Side-chain swaps in a minibinder against Ruminococcus flavefaciens 1-phosphofructokinase

An aspartate at the head of an otherwise largely nonpolar helix marks this site on 1-phosphofructokinase from Ruminococcus flavefaciens. The starting design, a 79-residue minibinder, met that helix and nearby loops with two helices of its own. All structures and binding changes described here were computed, and none was measured at the bench.

Target sequence: MSIFRTDSILLKPNDRELGEIFGAELTTPEQAAGYAEKLRGMGARNVLLSMAEKGAVLLDENGVLHKCGVCSGTVRNSVGAGDSMVAGFVAGAVNGDYDYALKLGTACGGATVFSDGLAKRPLIDELMKQL

Starting binder sequence: QSKKFRAYFEKIYKEVLKELRKIFPILKQITDDPEKLFEYFKVLIDEFVDFIKNSSNFSEEELEELKNLLISEMRIEVQ

Predicted structure:
Amino acid sequence: MSIFRTDSILLKPNDRELGEIFGAELTTPEQAAGYAEKLRGMGARNVLLSMAEKGAVLLDENGVLHKCGVCSGTVRNSVGAGDSMVAGFVAGAVNGDYDYALKLGTACGGATVFSDGLAKRPLIDELMKQL
Amino acid sequence: QSKKFRAYFEKIYKEVLKELRKIFPILKQITDDPEKLFEYFKVLIDEFVDFIKNSSNFSEEELEELKNLLISEMRIEVQ
């Protein structure tokens, strides 16, 4: 595990990377929580795990697990979805509301996936209503 | 600790800065306020530096230098 892979700063590995580390794919939030605890033990402060169409979980720096569903929409482009998710998480996390931070991250990621380019504020706000 | 270690430090700095810049356009969709953008970047930089602390041989002094360089750069970029 490299500390400078694009998807590892909040330690949001994709399910392929988790399969390599733990020998299993994510199928439930409970499995994700167990792997997140191990990743926090390896040095991550917050662990954000996306399960794509199965939603997302966050194990925050206080050891509290948060869960979030998936946004509905038509997939157009998945490039940069992880970076968008991190942006939303950070913007929400400045106030310490980690449930909100996870939802905002999920909405920003979804907005990127449902857009042909950069996710825009109106779509982000619409997707927040779904969560 | 010589030039090789300094080159590694510069590489890490550039890689972190690259990641911050990928995140910036989405943050600008959330807010246009330079002070809020800077606040978001301070949080993100703290997360990056903390992760590097736990996975590198950087001294506390080198970690503080990295943090300060990143903070200074992002303060300029959000203006």
């Amino acid at each position: 595990m490299s500390i400078f892979r694009t998807d590892s700063i909040l330690l949001k590995p994709n399910d392929r990377e988790l399969g390599e580390i733990f020998g299993a794919e994510l199928t439930t939030p409970e499995q994700a929580a167990g792997y997140a605890e191990k990743l926090r033990g390896m040095g991550a402060r917050n662990v954000l795990l996306s399960m794509a169409e199965k939603g997302a979980v966050l194990l925050d720096e206080n050891g509290v697990l948060h869960k979030c569903g998936v946004c509905s929409g038509t997939v157009r482009n998945s490039v940069g979805a992880g970076d968008s998710m991190v942006a939303g998480f950070v913007a929400g996390a400045v106030n310490g509301d980690y449930d909100y931070a996870l939802k905002l991250g999920t909405a920003c990621g979804g907005a990127t996936v449902f857009s042909d380019g950069l996710a825009k504020r109106p779509l982000i706000d619409e997707l927040m209503k779904q969560l | 600790q010589s030039k090789k270690f300094r080159a590694y430090f510069e590489k890490i700095y550039k890689e972190v800065l690259k990641e911050l810049r990928k995140i910036f356009p989405i943050l600008k969709q959330i807010t246009d306020d330079p002070e809020k953008l800077f606040e978001y970047f301070k949080v993100l930089i703290d997360e990056f530096v903390d992760f590097i602390k736990n996975s590198s041989n950087f001294s506390e002094e080198e970690l503080e230098e990295l943090k300060n360089l990143l903070i200074s750069e992002m303060r300029i970029e959000v203006q």

Each mutant was built on the running best, initially the starting design, and compared with it. All swaps were in the binder.

(1) p.Tyr40Val replaced a helix 2 tyrosine that rested against target Ala91 and Val94. Predicted affinity fell. Valine reached only Ala91, and the contacts of binder Ile26 with target Leu118 and binder Val43 with target Val90 also disappeared. The short side chain probably covered too little of this nonpolar surface.

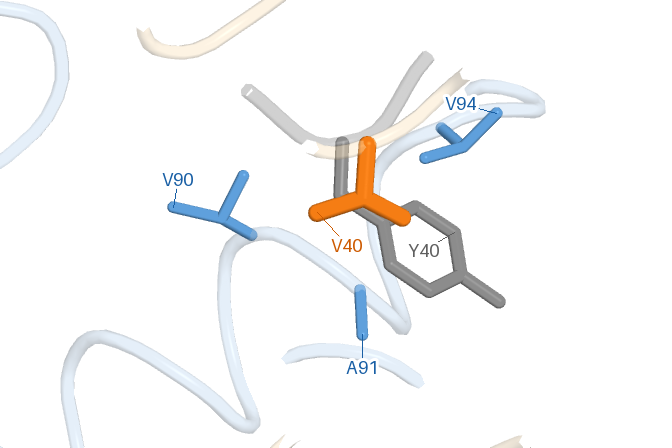
Close-up of p.Tyr40Val by target Val90, Ala91 and Val94, with the old side chain gray, the new one orange and target residues blue. Only one of the repeated predictions is pictured each time, with dashes for its possible hydrogen bonds; the text follows the consensus of the predictions, so the two can differ.

(2) p.Ile30Asp + p.Ile52Phe altered both helices. Ile30 in helix 1 had touched target Ala91 and Cys108, its backbone hydrogen-bonding to Arg121, while Ile52 in helix 2 had touched target Phe4. Predicted binding was far weaker, and the binder could not be placed reliably. A carboxylate in nonpolar surroundings was a plausible cause, although the two swaps were not separated.

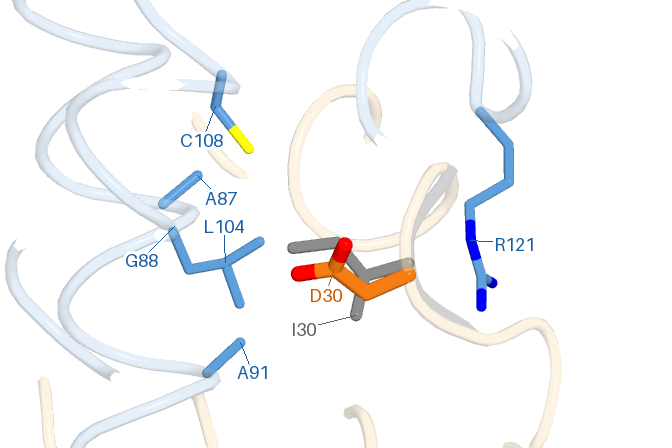
The p.Ile30Asp swap, laid onto the earlier pose, near target Ala91, Cys108 and Arg121.

(3) p.Leu27Lys put a positive charge in helix 1, where leucine had lain against target Ala87. The modelled interface deteriorated sharply, leaving no dependable pose. Burying a charge is costly, and the methyl group of alanine presumably offered lysine nothing to replace the water it would lose.

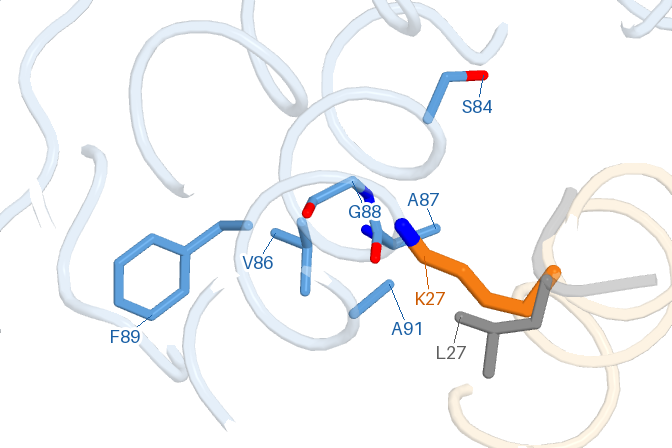
The p.Leu27Lys swap, overlaid on the earlier pose, near target Val86, Ala87 and Ala91.

(4) p.Glu19Ser removed a helix 1 carboxylate that sat near the like charge of target Asp83. The predicted effect was neutral, and Glu19 was retained. Serine made no lasting contact with the target. Any repulsion was probably mild, since a flexible glutamate can turn toward solvent.

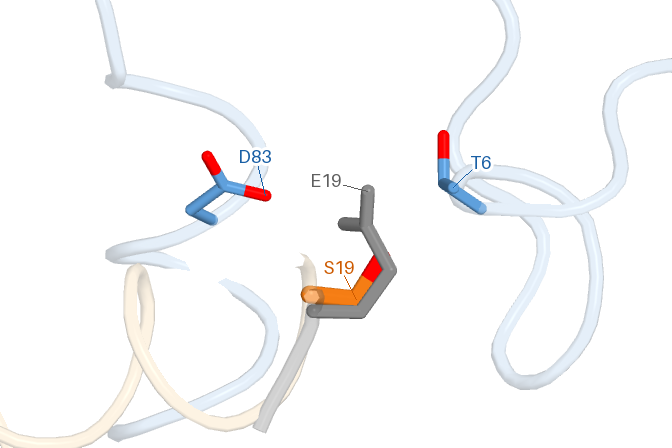
The p.Glu19Ser swap near target Thr6 and Asp83.

(5) p.Ile12Val + p.Glu15Asp shortened two helix 1 residues that had both leaned on target Phe4. Predicted affinity was essentially unchanged, and the swaps were not kept. Neither new residue held a steady target contact, while binder Gln29 gained a backbone hydrogen bond to target Arg121. Either the Phe4 contacts mattered little or the new bond offset their loss.

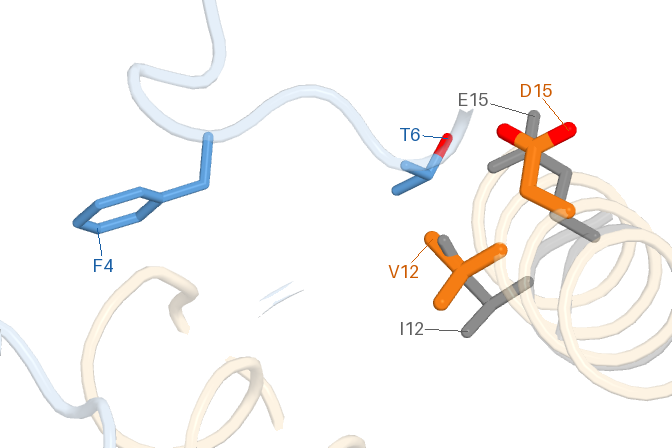
The p.Ile12Val + p.Glu15Asp swaps near target Phe4 and Thr6.

(6) p.Lys22Asn + p.Leu44Ile changed a helix 1 lysine lying against target Asp83 and a helix 2 leucine lying against target Val90. The mutant underperformed in silico. Asparagine only grazed Asp83, whereas isoleucine still met Val90. The lost positive charge, the altered branching or both could have been responsible.

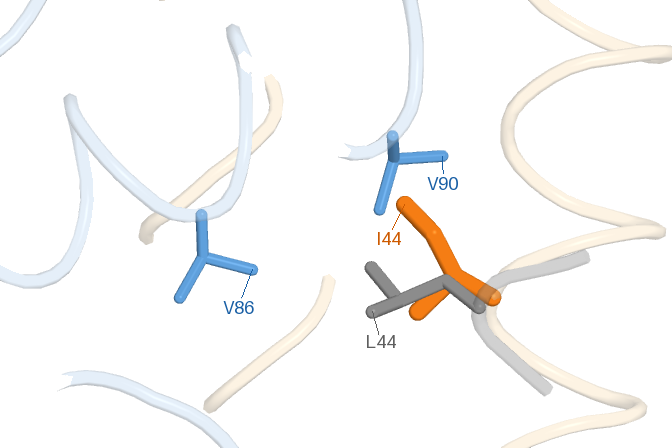
The p.Leu44Ile swap beside target Val86 and Val90.

(7) p.Ile30Val trimmed one carbon from the residue that touched target Ala91 and Cys108 and made a backbone hydrogen bond to Arg121. The predicted effect was negative. Valine kept Ala91 but lost both Cys108 and the hydrogen bond, suggesting that this position needed reach as well as nonpolar character.

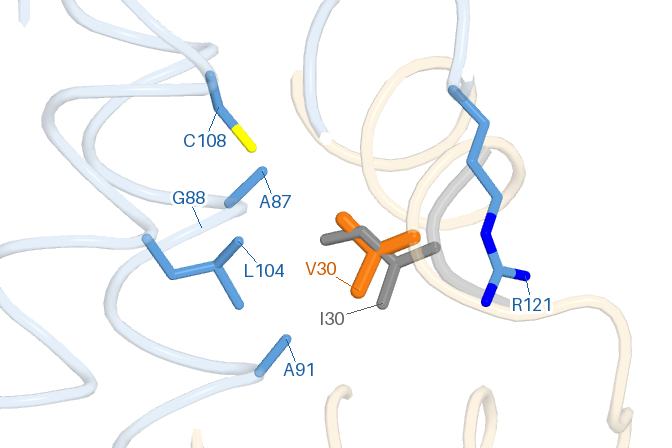
The p.Ile30Val swap near target Ala91, Leu104, Cys108 and Arg121.

(8) p.Ile23Glu introduced an acid into helix 1, where isoleucine had covered target Val86 and Ala87. Predicted affinity fell steeply, and no trustworthy binding arrangement emerged. In the earlier pose, glutamate would have faced nonpolar side chains with target Asp83 nearby, so poor solvation and repulsion may both have contributed.

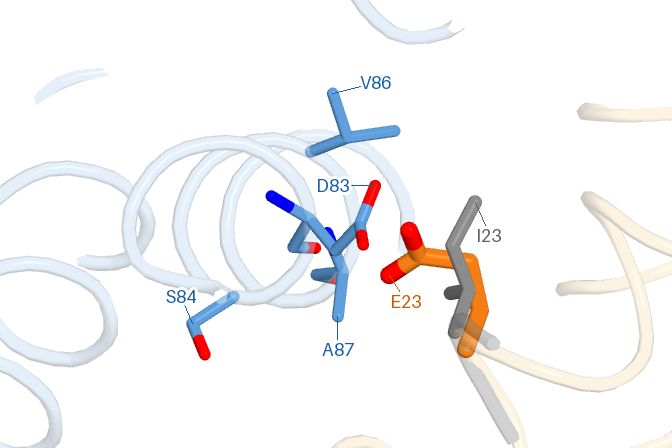
The p.Ile23Glu swap, placed on the earlier pose, near target Asp83, Val86 and Ala87.

(9) p.Phe48Tyr added a hydroxyl to a helix 2 ring that sat against Ile9 in a target loop. Predicted binding was stronger, and this mutant became the running best. Tyrosine merely brushed target Thr6 and Ile9, so the contacts did not explain the gain. Its hydroxyl may have suited the partly polar loop.

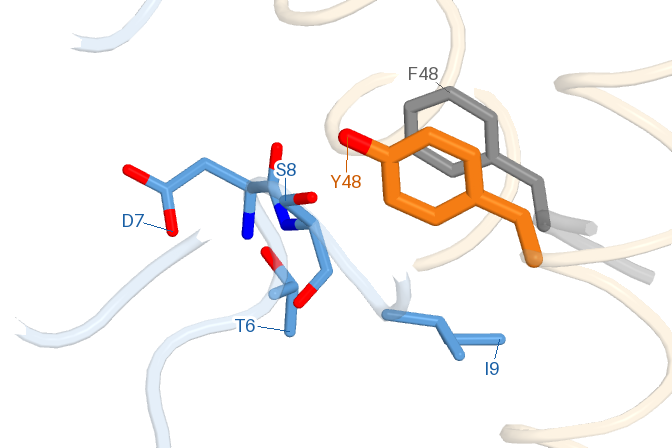
The p.Phe48Tyr swap beside target Thr6, Asp7, Ser8 and Ile9.

(10) p.Asp46Ser + p.Phe51Val made two helix 2 residues smaller. In the running best, Asp46 only skimmed target Arg45, and Phe51 lay on target Ile9 and Gly43. The mutant performed about equally in silico and was not adopted. Serine hydrogen-bonded to Arg45, valine scarcely reached Ile9, and binder Glu39 lost contact with target Val94. The polar gain may have balanced the lost packing.

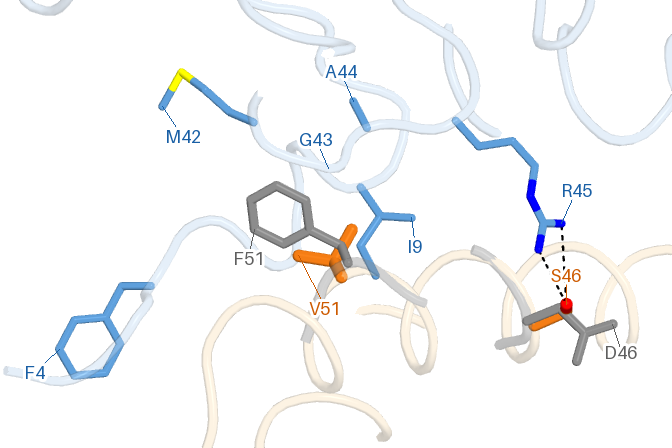
The p.Asp46Ser + p.Phe51Val swaps near target Ile9, Gly43 and Arg45.

(11) p.Ile52Val shortened a helix 2 residue that by then had no persistent target contact. The modelled interface deteriorated. Valine did not engage the target either, but the binder shifted: its Glu47 lost packing with target Arg45 and a hydrogen bond to Asn46, and its Phe51 left target Gly43. Ile52 may have helped indirectly to position helix 2.

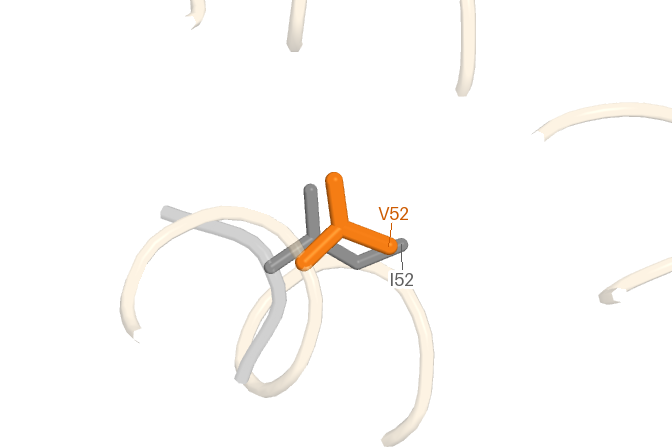
The p.Ile52Val swap, with the old binder laid onto the new pose and no target residue close enough to draw.

(12) p.Lys22Glu reversed the charge of the residue resting on target Asp83. Predicted binding was weaker. The new carboxylate lay close to that of Asp83, probably replacing attraction with repulsion. This agreed with mutant 6, which had also given up the lysine.

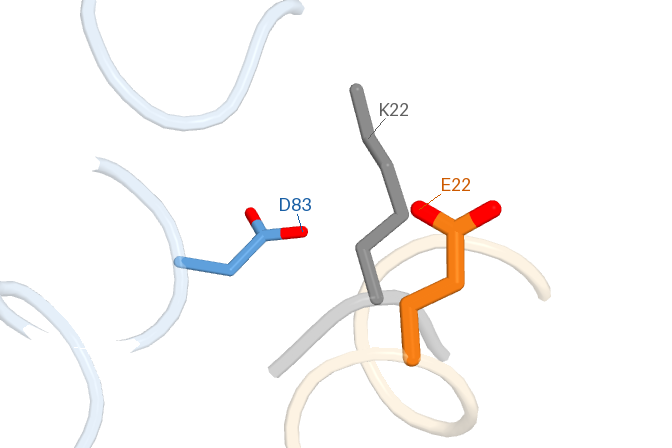
The p.Lys22Glu swap next to target Asp83.

(13) p.Ile26Val + p.Val43Phe shrank one side chain and enlarged another. Ile26 in helix 1 had contacted target Ser84, Ala87, Cys108 and Leu118, and Val43 in helix 2 had contacted target Val90. Predicted affinity rose, and both swaps joined p.Phe48Tyr in the running best. Val26 kept the same partners, while Phe43 spread over target Phe89, Val90, Ala93 and Val94, and binder Phe51 gained target Ala44. Broader nonpolar coverage was a likely explanation, but neither swap was tested alone.

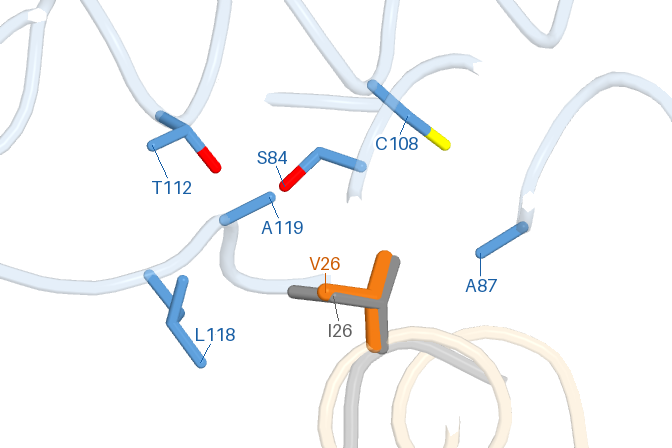
The p.Ile26Val swap among target Ser84, Ala87, Cys108 and Leu118.

(14) p.Phe24Leu exchanged a helix 1 ring that made no regular contact with the target. The mutant outperformed the running best in silico and replaced it. Leucine also stayed clear of the target, but binder Tyr48 now reached target Leu11. The benefit was presumably indirect, perhaps through the way the binder helices settled together.

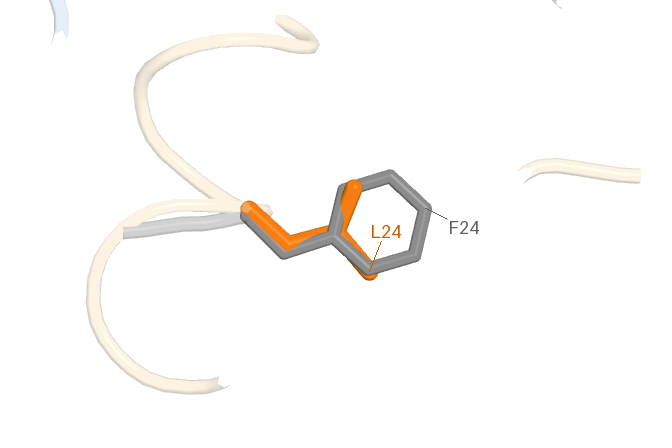
The p.Phe24Leu swap, with no target residue near enough to be drawn.

(15) p.Phe43His placed a smaller, polar ring where phenylalanine had covered target Val90, Ala93 and Val94. The predicted effect was strongly negative. Histidine hardly touched Ala93, the binder moved, and its Tyr40, Tyr48 and Phe51 lost target Val90, Leu11 and Ala44, respectively. This patch apparently favored a hydrocarbon surface over ring nitrogens.

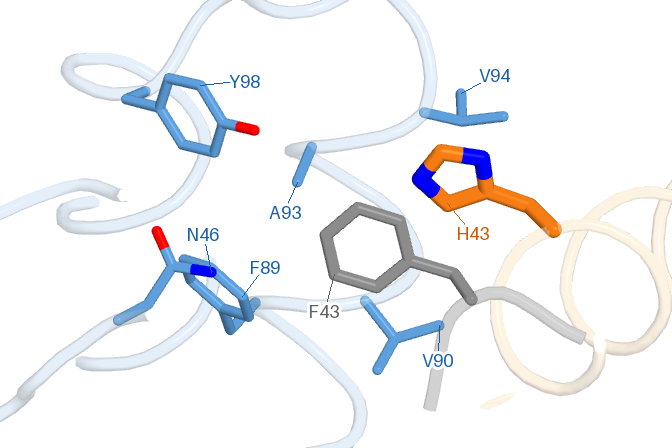
The p.Phe43His swap near target Val90, Ala93 and Val94.

(16) p.Leu44Ile, this time alone, changed the branching of a residue seated on target Val90. Predicted affinity dropped. Isoleucine still touched Val90, but binder Tyr48, Phe51 and Asn54 lost target Leu11, Ala44 and Gly43, respectively. Branching nearer the backbone may have nudged helix 2, an effect that could also have contributed in mutant 6.

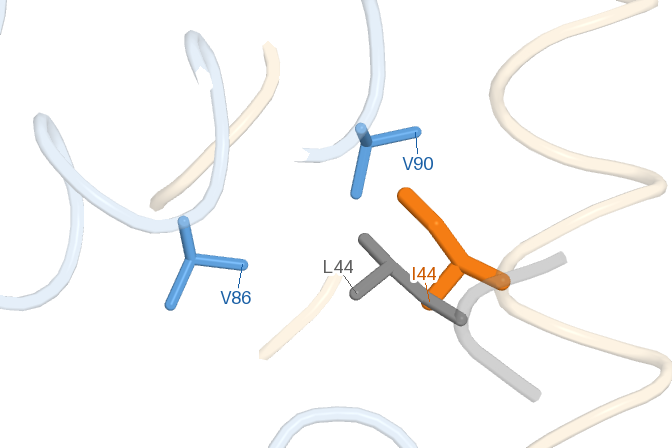
The p.Leu44Ile swap next to target Val86 and Val90.

(17) p.Phe43Tyr added a hydroxyl to the ring covering target Val90, Ala93 and Val94. Predicted binding was about the same, so phenylalanine stayed. Tyrosine preserved that packing and hydrogen-bonded to target Asn46, Glu61 and Tyr98, while binder Glu47 came near the like charge of Glu61. That repulsion, or the cost of stripping water from the hydroxyl, may have cancelled the new bonds.

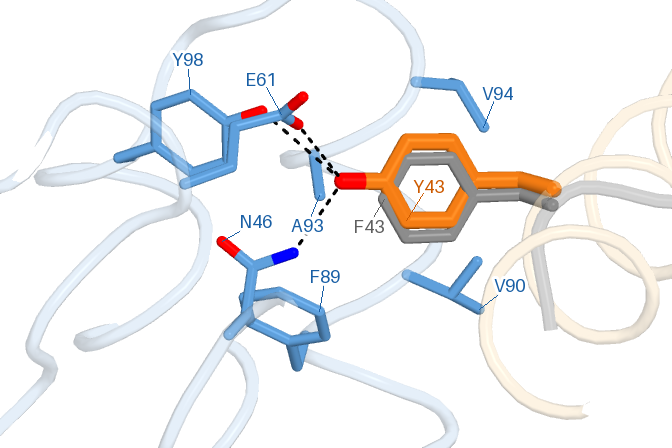
The p.Phe43Tyr swap among target Asn46, Glu61, Val90, Ala93, Val94 and Tyr98.

(18) p.Leu27Phe enlarged the side chain lying on target Ala87. The mutant underperformed in silico. Phenylalanine reached target Val90 as well as Ala87, binder Ile12 and Val16 gained target Phe4, and binder Glu19 gained target Arg5. However, binder Lys22, Pro25 and Val26 lost target Asp83, Leu118 and Cys108, respectively. The bulkier ring probably tilted helix 1 away from more useful contacts.

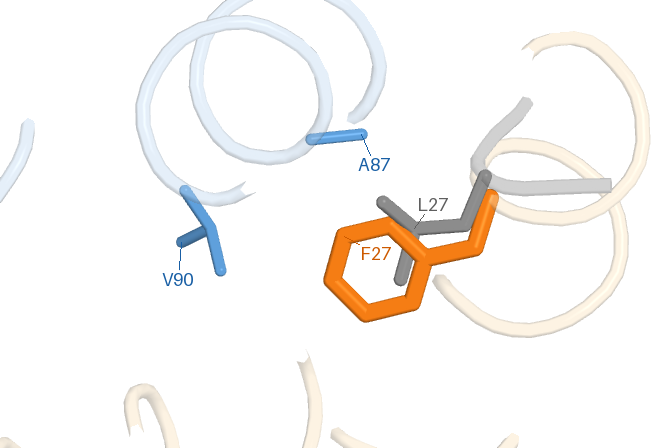
The p.Leu27Phe swap beside target Ala87 and Val90.

The best design overall was mutant 14, carrying p.Phe24Leu + p.Ile26Val + p.Val43Phe + p.Phe48Tyr. Its predicted binding was far stronger than that of the starting design, and its interface was modelled with confidence.

Final binder sequence: QSKKFRAYFEKIYKEVLKELRKILPVLKQITDDPEKLFEYFKFLIDEYVDFIKNSSNFSEEELEELKNLLISEMRIEVQ

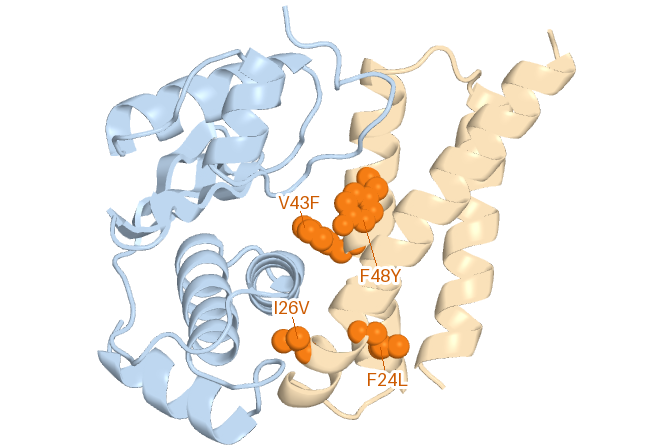
The whole final complex, with the target pale blue, the binder pale orange and side chains that differ from the start as orange spheres.

Overall, the predictions favored close nonpolar coverage of the target helix from Val86 to Val94. On binder helix 1, this meant Ile23 over target Val86 and Ala87, Leu27 on Ala87, valine or isoleucine at position 26 toward Cys108 and Leu118, and Ile30 on Ala91. On helix 2, it meant Tyr40 and either phenylalanine or tyrosine at position 43 across target Val90 to Val94, with Leu44 on Val90. Around this core, the predictions favored binder Lys22 beside target Asp83 and binder Tyr48 near target Ile9 and Leu11, with Leu24 and Ile52 apparently acting indirectly. Hydrogen bonds from binder Gln29 and Ile30 to target Arg121 and from binder Glu47 to target Asn46, and a salt bridge from binder Asp50 to target Arg45, lined the final interface but were not tested individually.

The changes to avoid, according to the predictions, were charges at binder positions 23, 27 and probably 30, an acid at 22, histidine at 43, valine at 30, 40 or 52, phenylalanine at 27 and isoleucine at 44. Additional hydrogen bonds did not by themselves raise predicted affinity, and the size and shape of the nonpolar side chains appeared to matter more.